The target is pyrimidine/purine nucleoside phosphorylase from Prochlorococcus marinus, or possibly one domain of it. The site lies mostly on its strands, with a few loop residues, and the binder is a 124-residue nanobody.

Target sequence: MIQKKTLGVMLEGGYEFKTASRKLMQIHSGKLNVKIEGDQDWTFITEGMDFNVPKNSSFCLEVLELVNYTCSYFDD

Starting nanobody: QVQLVESGGGLVQPGGSLRLSCAASGFTVSDYTMAWFRQAPGKEREGVSWLSSFGGFPTYVDSVKDRFTISRHNANNTVYLQMNMLKPEDTAIYYCAAWPAVTGDELGEPERYWGQGTQVTVSS

Computed backbone of the complex, before any changes:
């Protein structure tokens, strides 16, 4: 189920990611907007919130305030 | 070789203006996220403004909105930061940074390139 879990910091800026595995992003501090492939609008995420990214997809982040996060990888 | 060279820093009075330049080589500025960061003495480096690799409108942190303008000039492969209505709290070393989209599955910081920095001092 969970293949691995990582802790990280993401500086302010725009990021594009392509995914193979499904991920759960948990935000411990900071602010970002996320838009997952297929979404019509950006979703605002801040401290204490999370979001899932489907496998074999892509997503964009606009990190507005430096983010501390946990990323869980799932082997579905 | 990826290189970023900042210029345009200096000493300016409160309320004044400066225009910073970031000349890039080794990549095309429109293909990367281009960002300005700053670091004041005793503080952590913080993002100021950026143009994302996936397009869209420029982004600014709240403290510089309506005072700073970032622009990308593809013909000379340069990014600018126009800084108006400068305040003493804008005093910092300003760094140009650049990074591409992340293509691997592991989520993390992309390979990020930094310039050497240019000092901006706002003081009477």
């Amino acid at each position: 189920m969970i293949q691995k879990k990582t802790l990280g910091v993401m500086l302010e800026g725009g990021y594009e990611f392509k995914t193979a595995s499904r991920k759960l992003m948990q935000i411990h501090s900071g602010k970002l907007n996320v838009k997952i492939e297929g979404d019509q609008d950006w979703t605002f995420i801040t401290e204490g919130m999370d979001f899932n990214v489907p496998k074999n997809s892509s997503f964009c982040l606009e990190v507005l305030e430096l983010v501390n996060y946990t990323c869980s990888y799932f082997d579905d | 070789q990826v290189q970023l060279v900042e210029s345009g820093g200096g000493l300016v009075q409160p309320g004044g203006s400066l225009r910073l330049s970031c000349a890039a080589s080794g990549f095309t500025v429109s293909d990367y996220t281009m960002a300005w960061f700053r670091q004041a003495p005793g503080k952590e480096r913080e993002g100021v403004s950026w143009l994302s690799s996936f397009g869209g409108f420029p982004t600014y942190v709240d403290s510089v909105k309506d005072r700073f303008t970032i622009s990308r000039h593809n013909a000379n492969n340069t990014v600018y930061l126009q800084m108006n209505m400068l305040k003493p709290e804008d005093t910092a070393i300003y760094y140009c940074a650049a990074w591409p989209a992340v293509t691997g599955d592991e989520l993390g910081e992309p390979e990020r390139y930094w310039g050497q920095g240019t000092q901006v001092t706002v003081s009477s």

Numbering runs sequentially along each chain, not by an antibody scheme. All structures and binding outcomes here are predictions, with no measured affinities behind them.

At the start, the nanobody's CDR2 lies around target G14 and E62, while framework F37 and W114 meet target L11. CDR3 follows the target from Y15 to K23 and reaches a largely hydrophobic patch formed by F17, M25, F59, Y69 and C71. Each round makes one or two swaps in the parent, the best design so far, and is compared with it.

What happens with T33->N in CDR1 and V102->P in CDR3? The variant ranks far worse, and the parent stays. T33 hydrogen-bonds to the backbone of target G14, while V102 pairs backbone to backbone with target E16 and rests against F17. Proline lacks the amide hydrogen such pairing can require, but the model cannot place this variant reliably, and either swap could be responsible.

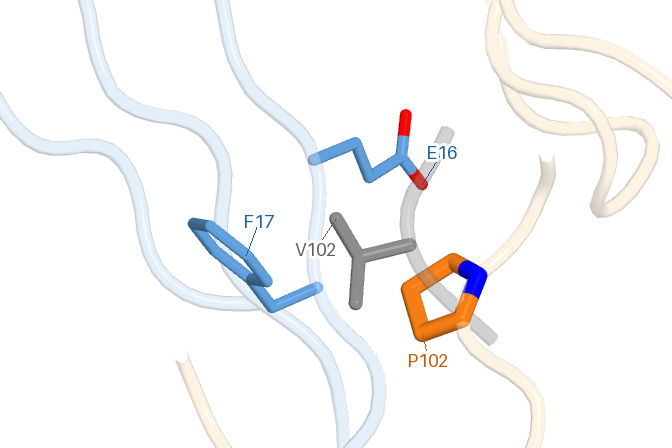
V102->P near target E16 and F17, with the old side chain gray, the new one orange and target residues blue. These views use one predicted model apiece and draw its polar contacts as dashes; the discussion ignores those that don't recur across predictions.

How do A101->L and D105->R, both in CDR3, fare? Predicted binding is weaker, so neither is kept. A101 sits against target E16, and D105 hydrogen-bonds to the target's A20 and S21 and forms a salt bridge with K23. The variant docks differently, with L101 on target T43 and R105 only grazing D41. A positive charge facing a lysine may help drive the move, though the bulkier leucine could also contribute.

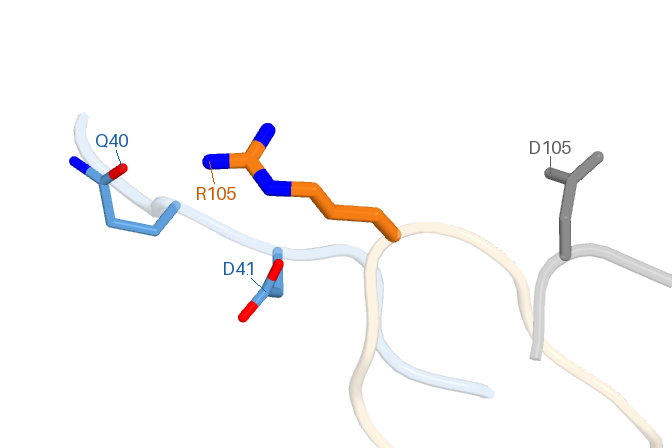
D105->R with target Q40 and D41, the old binder laid onto the new pose.

What follows from S52->R and F54->N in CDR2? The calculation disfavors the pair, and it is dropped. R52 replaces serine's hydrogen bond to target E62 with salt bridges to E16 and E62, and takes over some of the surface F54 covered. N54, however, keeps no lasting contact, whereas phenylalanine spanned target G14 to E16, W42, C60 and E62. Binder W114 also leaves target L11. The added polar contacts apparently fail to repay the lost packing.

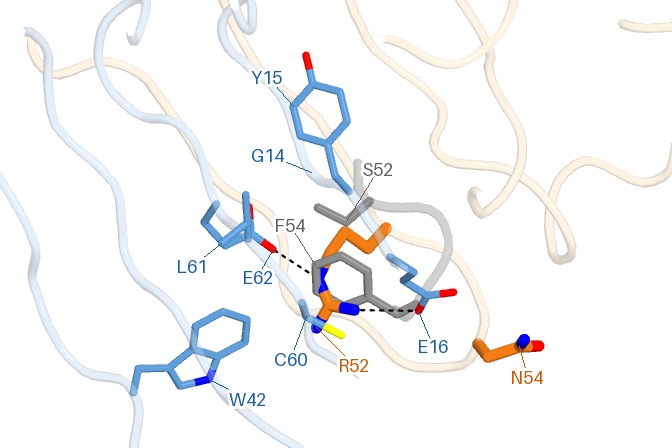
S52->R and F54->N among target G14, E16, W42, C60 and E62.

What about W50->E in CDR2 with L107->W in CDR3? By the model, this design is far less likely to bind, and it is discarded. W50 covers target E12, G13, V63 and L64 and hydrogen-bonds to E62, while L107 occupies the hydrophobic patch. No dependable pose emerges. Glutamate may be repelled by its acidic neighbors, and tryptophan may be too large for the patch.

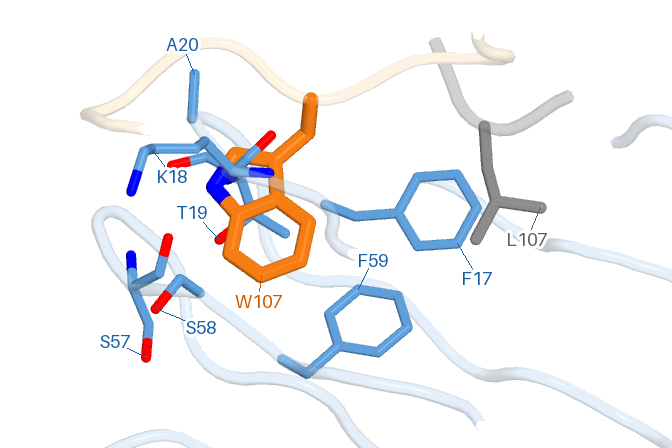
L107->W near target F17, K18 and F59, the variant laid onto the earlier design's pose.

What do T103->I and R112->Y do in CDR3? The variant is predicted to bind more tightly and becomes the parent. T103 only brushed target K18, but I103 pairs with the backbone of E16 and K18 and lies against F17. Y112 keeps arginine's contact with target L11 and hydrogen bond to Y15, adding a bond to the L11 backbone and packing against Y15. Binder A101 also takes over V102's backbone pairing with target E16. Isoleucine's liking for strands and tyrosine's ring could each help.

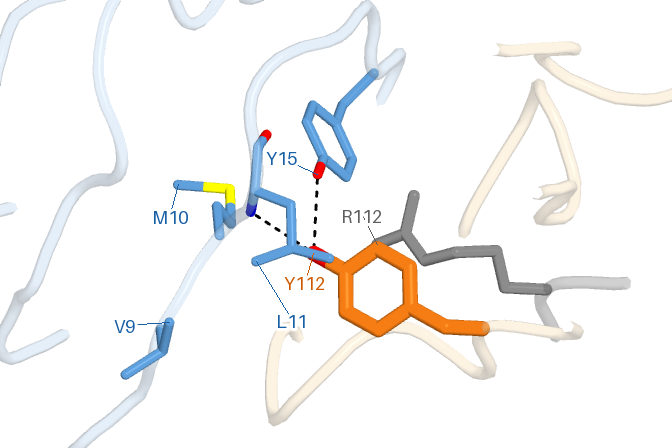
R112->Y beside target V9, M10, L11 and Y15.

Where do E106->D and L107->I, neighbors in CDR3, leave the design? It ranks better, and both swaps are carried forward. D106 retains the salt bridge to target K4. I107 meets the same patch as leucine, along with target K23, and keeps the backbone hydrogen bond to Y73. With the partners unchanged, the contacts do not explain the gain.

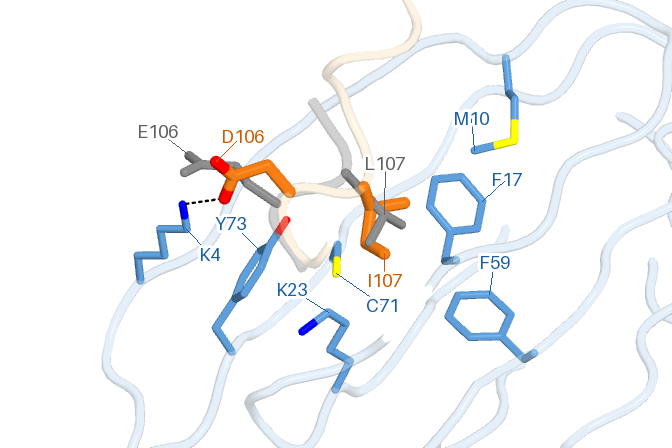
L107->I and E106->D with target K4, F17, K23, F59, C71 and Y73.

How does I107->M in CDR3 compare? The model predicts weaker binding, so isoleucine stays. Methionine reaches most of the same target patch, trading packing against Y69 for packing against Y73 and adding a hydrogen bond from its backbone to Y69. The contacts show no obvious defect, though a flexible, unbranched chain may cost more to hold in place.

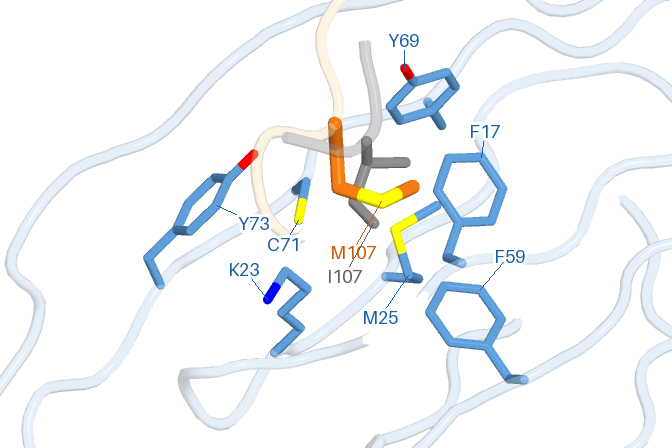
I107->M among target F17, M25, F59, Y69 and Y73.

What comes of S52->H in CDR2 with V102->N in CDR3? The pair is strongly disfavored by the calculation and set aside. H52 gives up the hydrogen bond to target E62 and leans on G14, Y15 and C60. N102 hardly reaches target K18, whereas valine lay against both E16 and K18. The pose shifts, separating binder T33 from target G14 and binder F37 from target L11. Crowding at 52 and lost packing at 102 are both plausible causes.

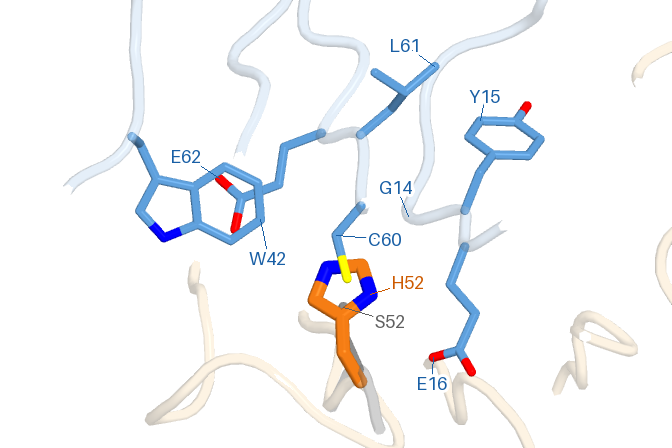
S52->H near target G14, Y15, C60 and E62, the old binder laid onto the new pose.

How does the design respond to S52->G in CDR2 and Y112->N in CDR3? It ranks far worse, leaving the parent in place. Glycine removes the hydroxyl that bonds to target E62, and asparagine removes the ring lying against target L11 and Y15. The model finds no convincing arrangement, so the two losses cannot be weighed separately.

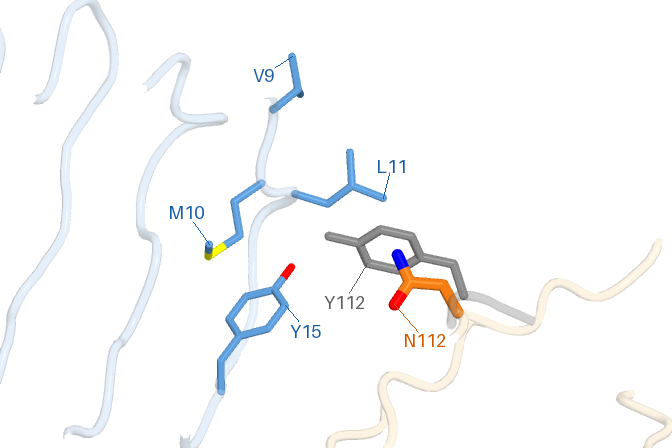
Y112->N near target L11 and Y15, the variant laid onto the earlier design's pose.

What does S52->V in CDR2 do alone? Predicted binding is weaker, and serine is retained. Valine touches target G14 but cannot hydrogen-bond to E62. Binder F54 also loses target W42 and E62, and binder W99 loses target E12. Position 52 seems to suit a small polar side chain that leaves its aromatic neighbor undisturbed.

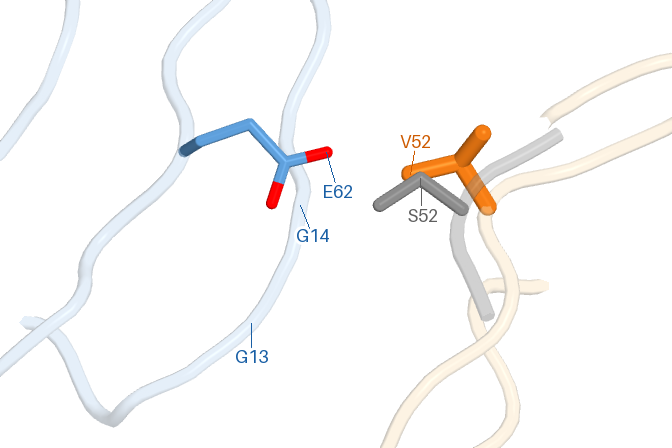
S52->V beside target G13, G14 and E62.

What is the effect of V102->P with Y112->K in CDR3? The variant is predicted to bind far more weakly and goes no further. In the parent, V102 lies against target E16 and K18, and Y112 against L11 and Y15. The variant has no trustworthy pose. Proline may distort the stretch that pairs with the target strand, and lysine cannot reproduce tyrosine's flat ring.

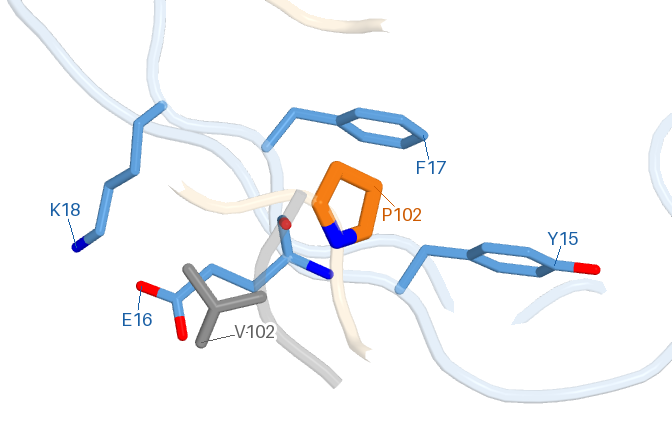
V102->P near target Y15 to K18, the variant laid onto the earlier design's pose.

How do V102->K and I107->L in CDR3 turn out? The design ranks far worse, so the parent stands. K102 still meets target E16 but loses K18, perhaps through repulsion between like charges. L107 keeps most of the hydrophobic patch but loses target F59. These contact changes look modest for so large a drop.

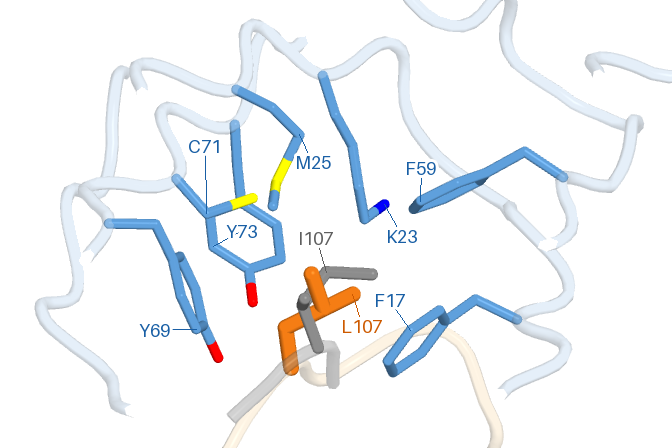
I107->L among target F17, M25, F59, Y69 and C71.

What happens with P110->F in CDR3? The calculation favors it, making this the new parent. Both proline and phenylalanine rest against target Y15, so the gain involves no new partner. A broader aromatic face may cover the tyrosine better, or removing proline may let the loop settle more comfortably.

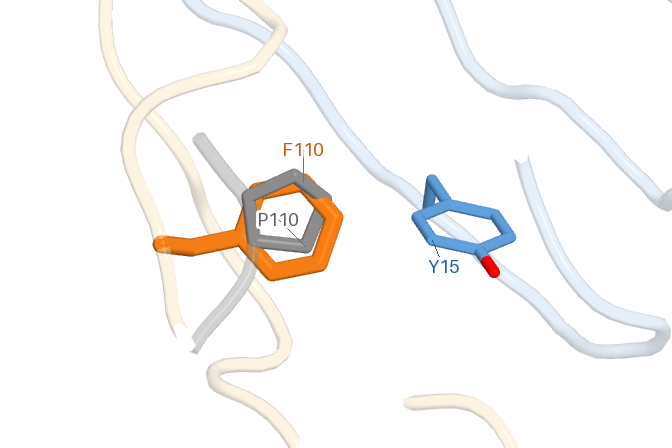
P110->F beside target Y15.

What follows from F54->I in CDR2 and I103->Y in CDR3? By the model, the variant is less likely to bind, and it is not kept. I54 holds only target E16, abandoning G14, Y15, W42, C60 and E62. Y103 preserves the backbone pairing and the contact with target F17, and binder F110 gains target M10, F17 and Y69. The missing ring at 54 is the likelier cause, though it is not tested alone.

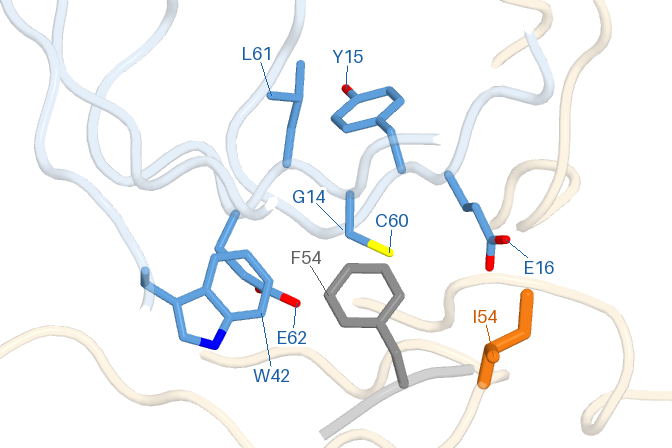
F54->I near target G14, E16, W42, C60 and E62.

How does W50->K in CDR2 fare alongside F110->V in CDR3? Predicted binding is much weaker, and both are dropped. K50 forms a salt bridge with target E62 and still meets G13, but loses E12. Binder S52 loses its bond to target E62, and binder F54 leaves target W42. V110 touches target Y15 and F17. The salt bridge seems a poor exchange for two aromatic rings, whose separate roles remain unresolved.

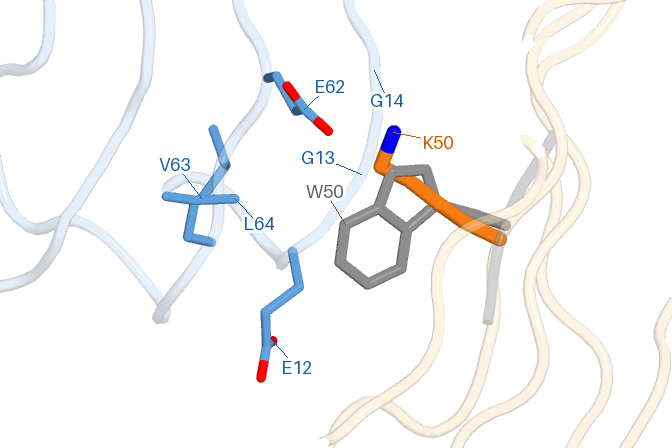
W50->K near target E12, G13 and E62.

What does I107->L in CDR3 do by itself? It ranks about the same, so the parent keeps isoleucine. Leucine meets the same target residues plus M25, with the backbone bond to Y73 intact. This suggests that V102->K drove the earlier drop and that E106->D may have supplied the earlier gain, although those rounds had different parents.

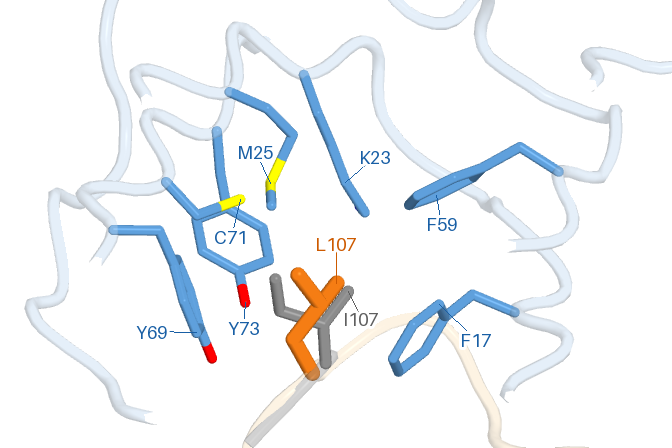
I107->L with target F17, M25, F59, Y69 and Y73.

What about F54->Y in CDR2 with A101->G in CDR3? Predicted binding is essentially unchanged, and the parent stays. Y54 covers much the same surface as phenylalanine and hydrogen-bonds to target E62. G101 keeps the backbone pairing with target E16, which needs no side chain. Both swaps appear to preserve what matters at their positions.

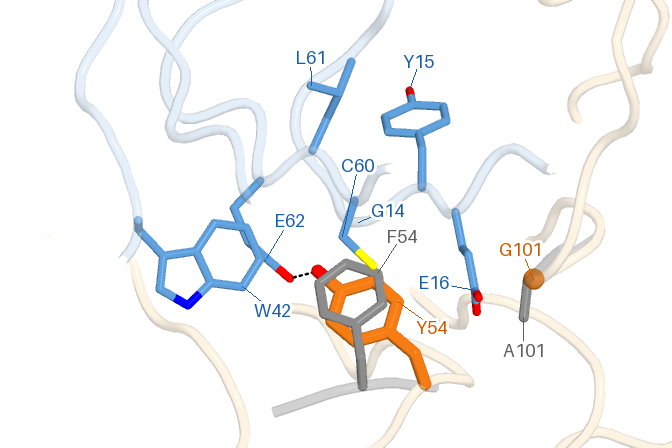
F54->Y and A101->G with target G14, Y15, E16, W42 and E62.

Where do I103->F and I107->V in CDR3 lead? The calculation has no clear preference, so neither is adopted. F103 keeps the backbone pairing and target F17 while adding Y15. The smaller V107 loses target F59 but gains M25 and a hydrogen bond from its backbone to Y69. Both positions seem to allow some range of hydrophobic size, unless the effects offset each other.

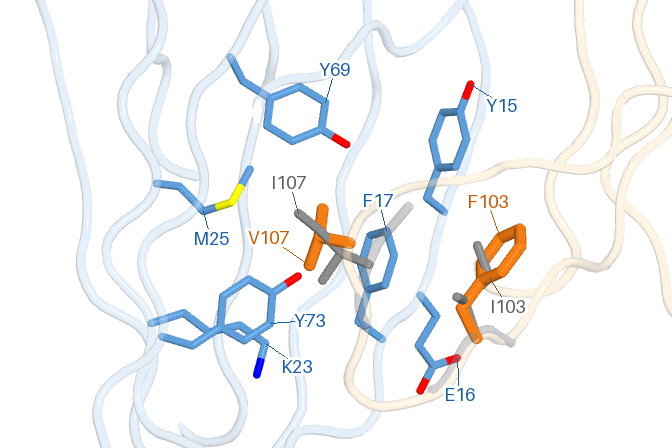
I107->V and I103->F with target Y15, F17, M25, Y69 and Y73.

How do T59->S in CDR2 and D105->E in CDR3 compare? The variant ranks level with the parent and does not replace it. Binder residue 59 only skims target E62 in either form. E105 keeps the salt bridge to target K23 and the hydrogen bonds to K18, A20 and S21, so either acid appears to serve. Binder S52 loses its bond to target E62 without evident cost, suggesting that this bond alone does not explain serine's advantage.

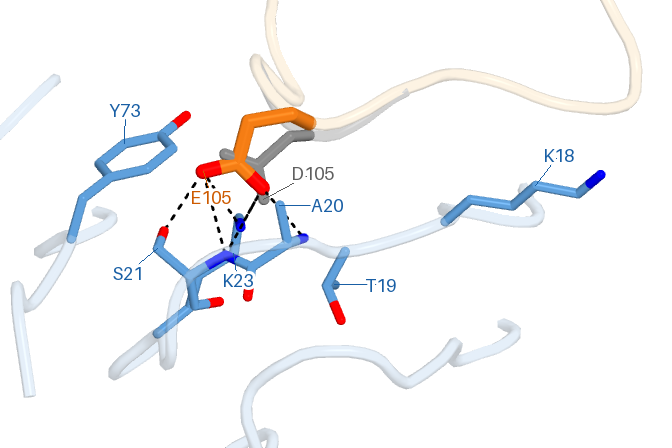
D105->E among target K18, A20, S21, K23 and Y73.

The best design overall carries T103->I, E106->D, L107->I, P110->F and R112->Y, all in CDR3. It ranks far better than the start, and its interface is predicted with confidence.

Final nanobody: QVQLVESGGGLVQPGGSLRLSCAASGFTVSDYTMAWFRQAPGKEREGVSWLSSFGGFPTYVDSVKDRFTISRHNANNTVYLQMNMLKPEDTAIYYCAAWPAVIGDDIGEFEYYWGQGTQVTVSS

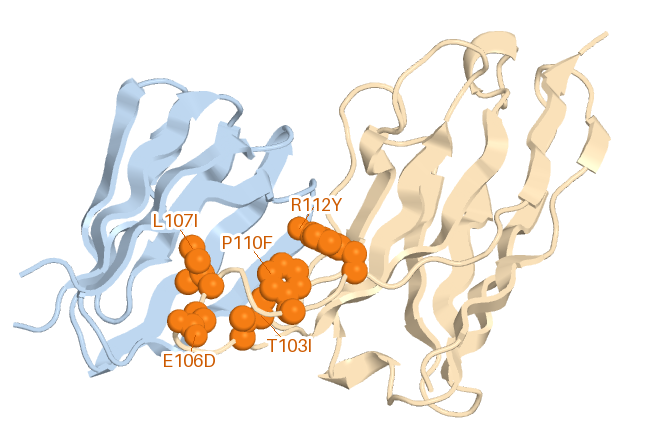
The whole final complex, with the target pale blue, the binder pale orange and side chains that differ from the start as orange spheres.

Against this target, the predictions favor a CDR3 that pairs with the backbone of target E16 and K18 through binder positions 101, 103 and 105, with valine at 102 and a hydrophobic residue at 103. They favor acids at 105 and 106, facing target K23 and K4, and a branched aliphatic residue at 107 for the hydrophobic patch. Phenylalanine at 110 and tyrosine at 112 suit target Y15, with the tyrosine also reaching L11. In CDR2, the preference is for tryptophan at 50, serine at 52 and phenylalanine or tyrosine at 54, around target G13, G14 and E62.

The calculation disfavors valine at 52 and methionine at 107, each tested alone. Paired swaps suggest, less certainly, avoiding proline, asparagine or lysine at 102, arginine at 105, tryptophan at 107, bulky residues or glycine at 52, and the loss of a ring at 50, 54, 110 or 112. In these predictions, new salt bridges to the target's glutamates do not make up for lost aromatic packing.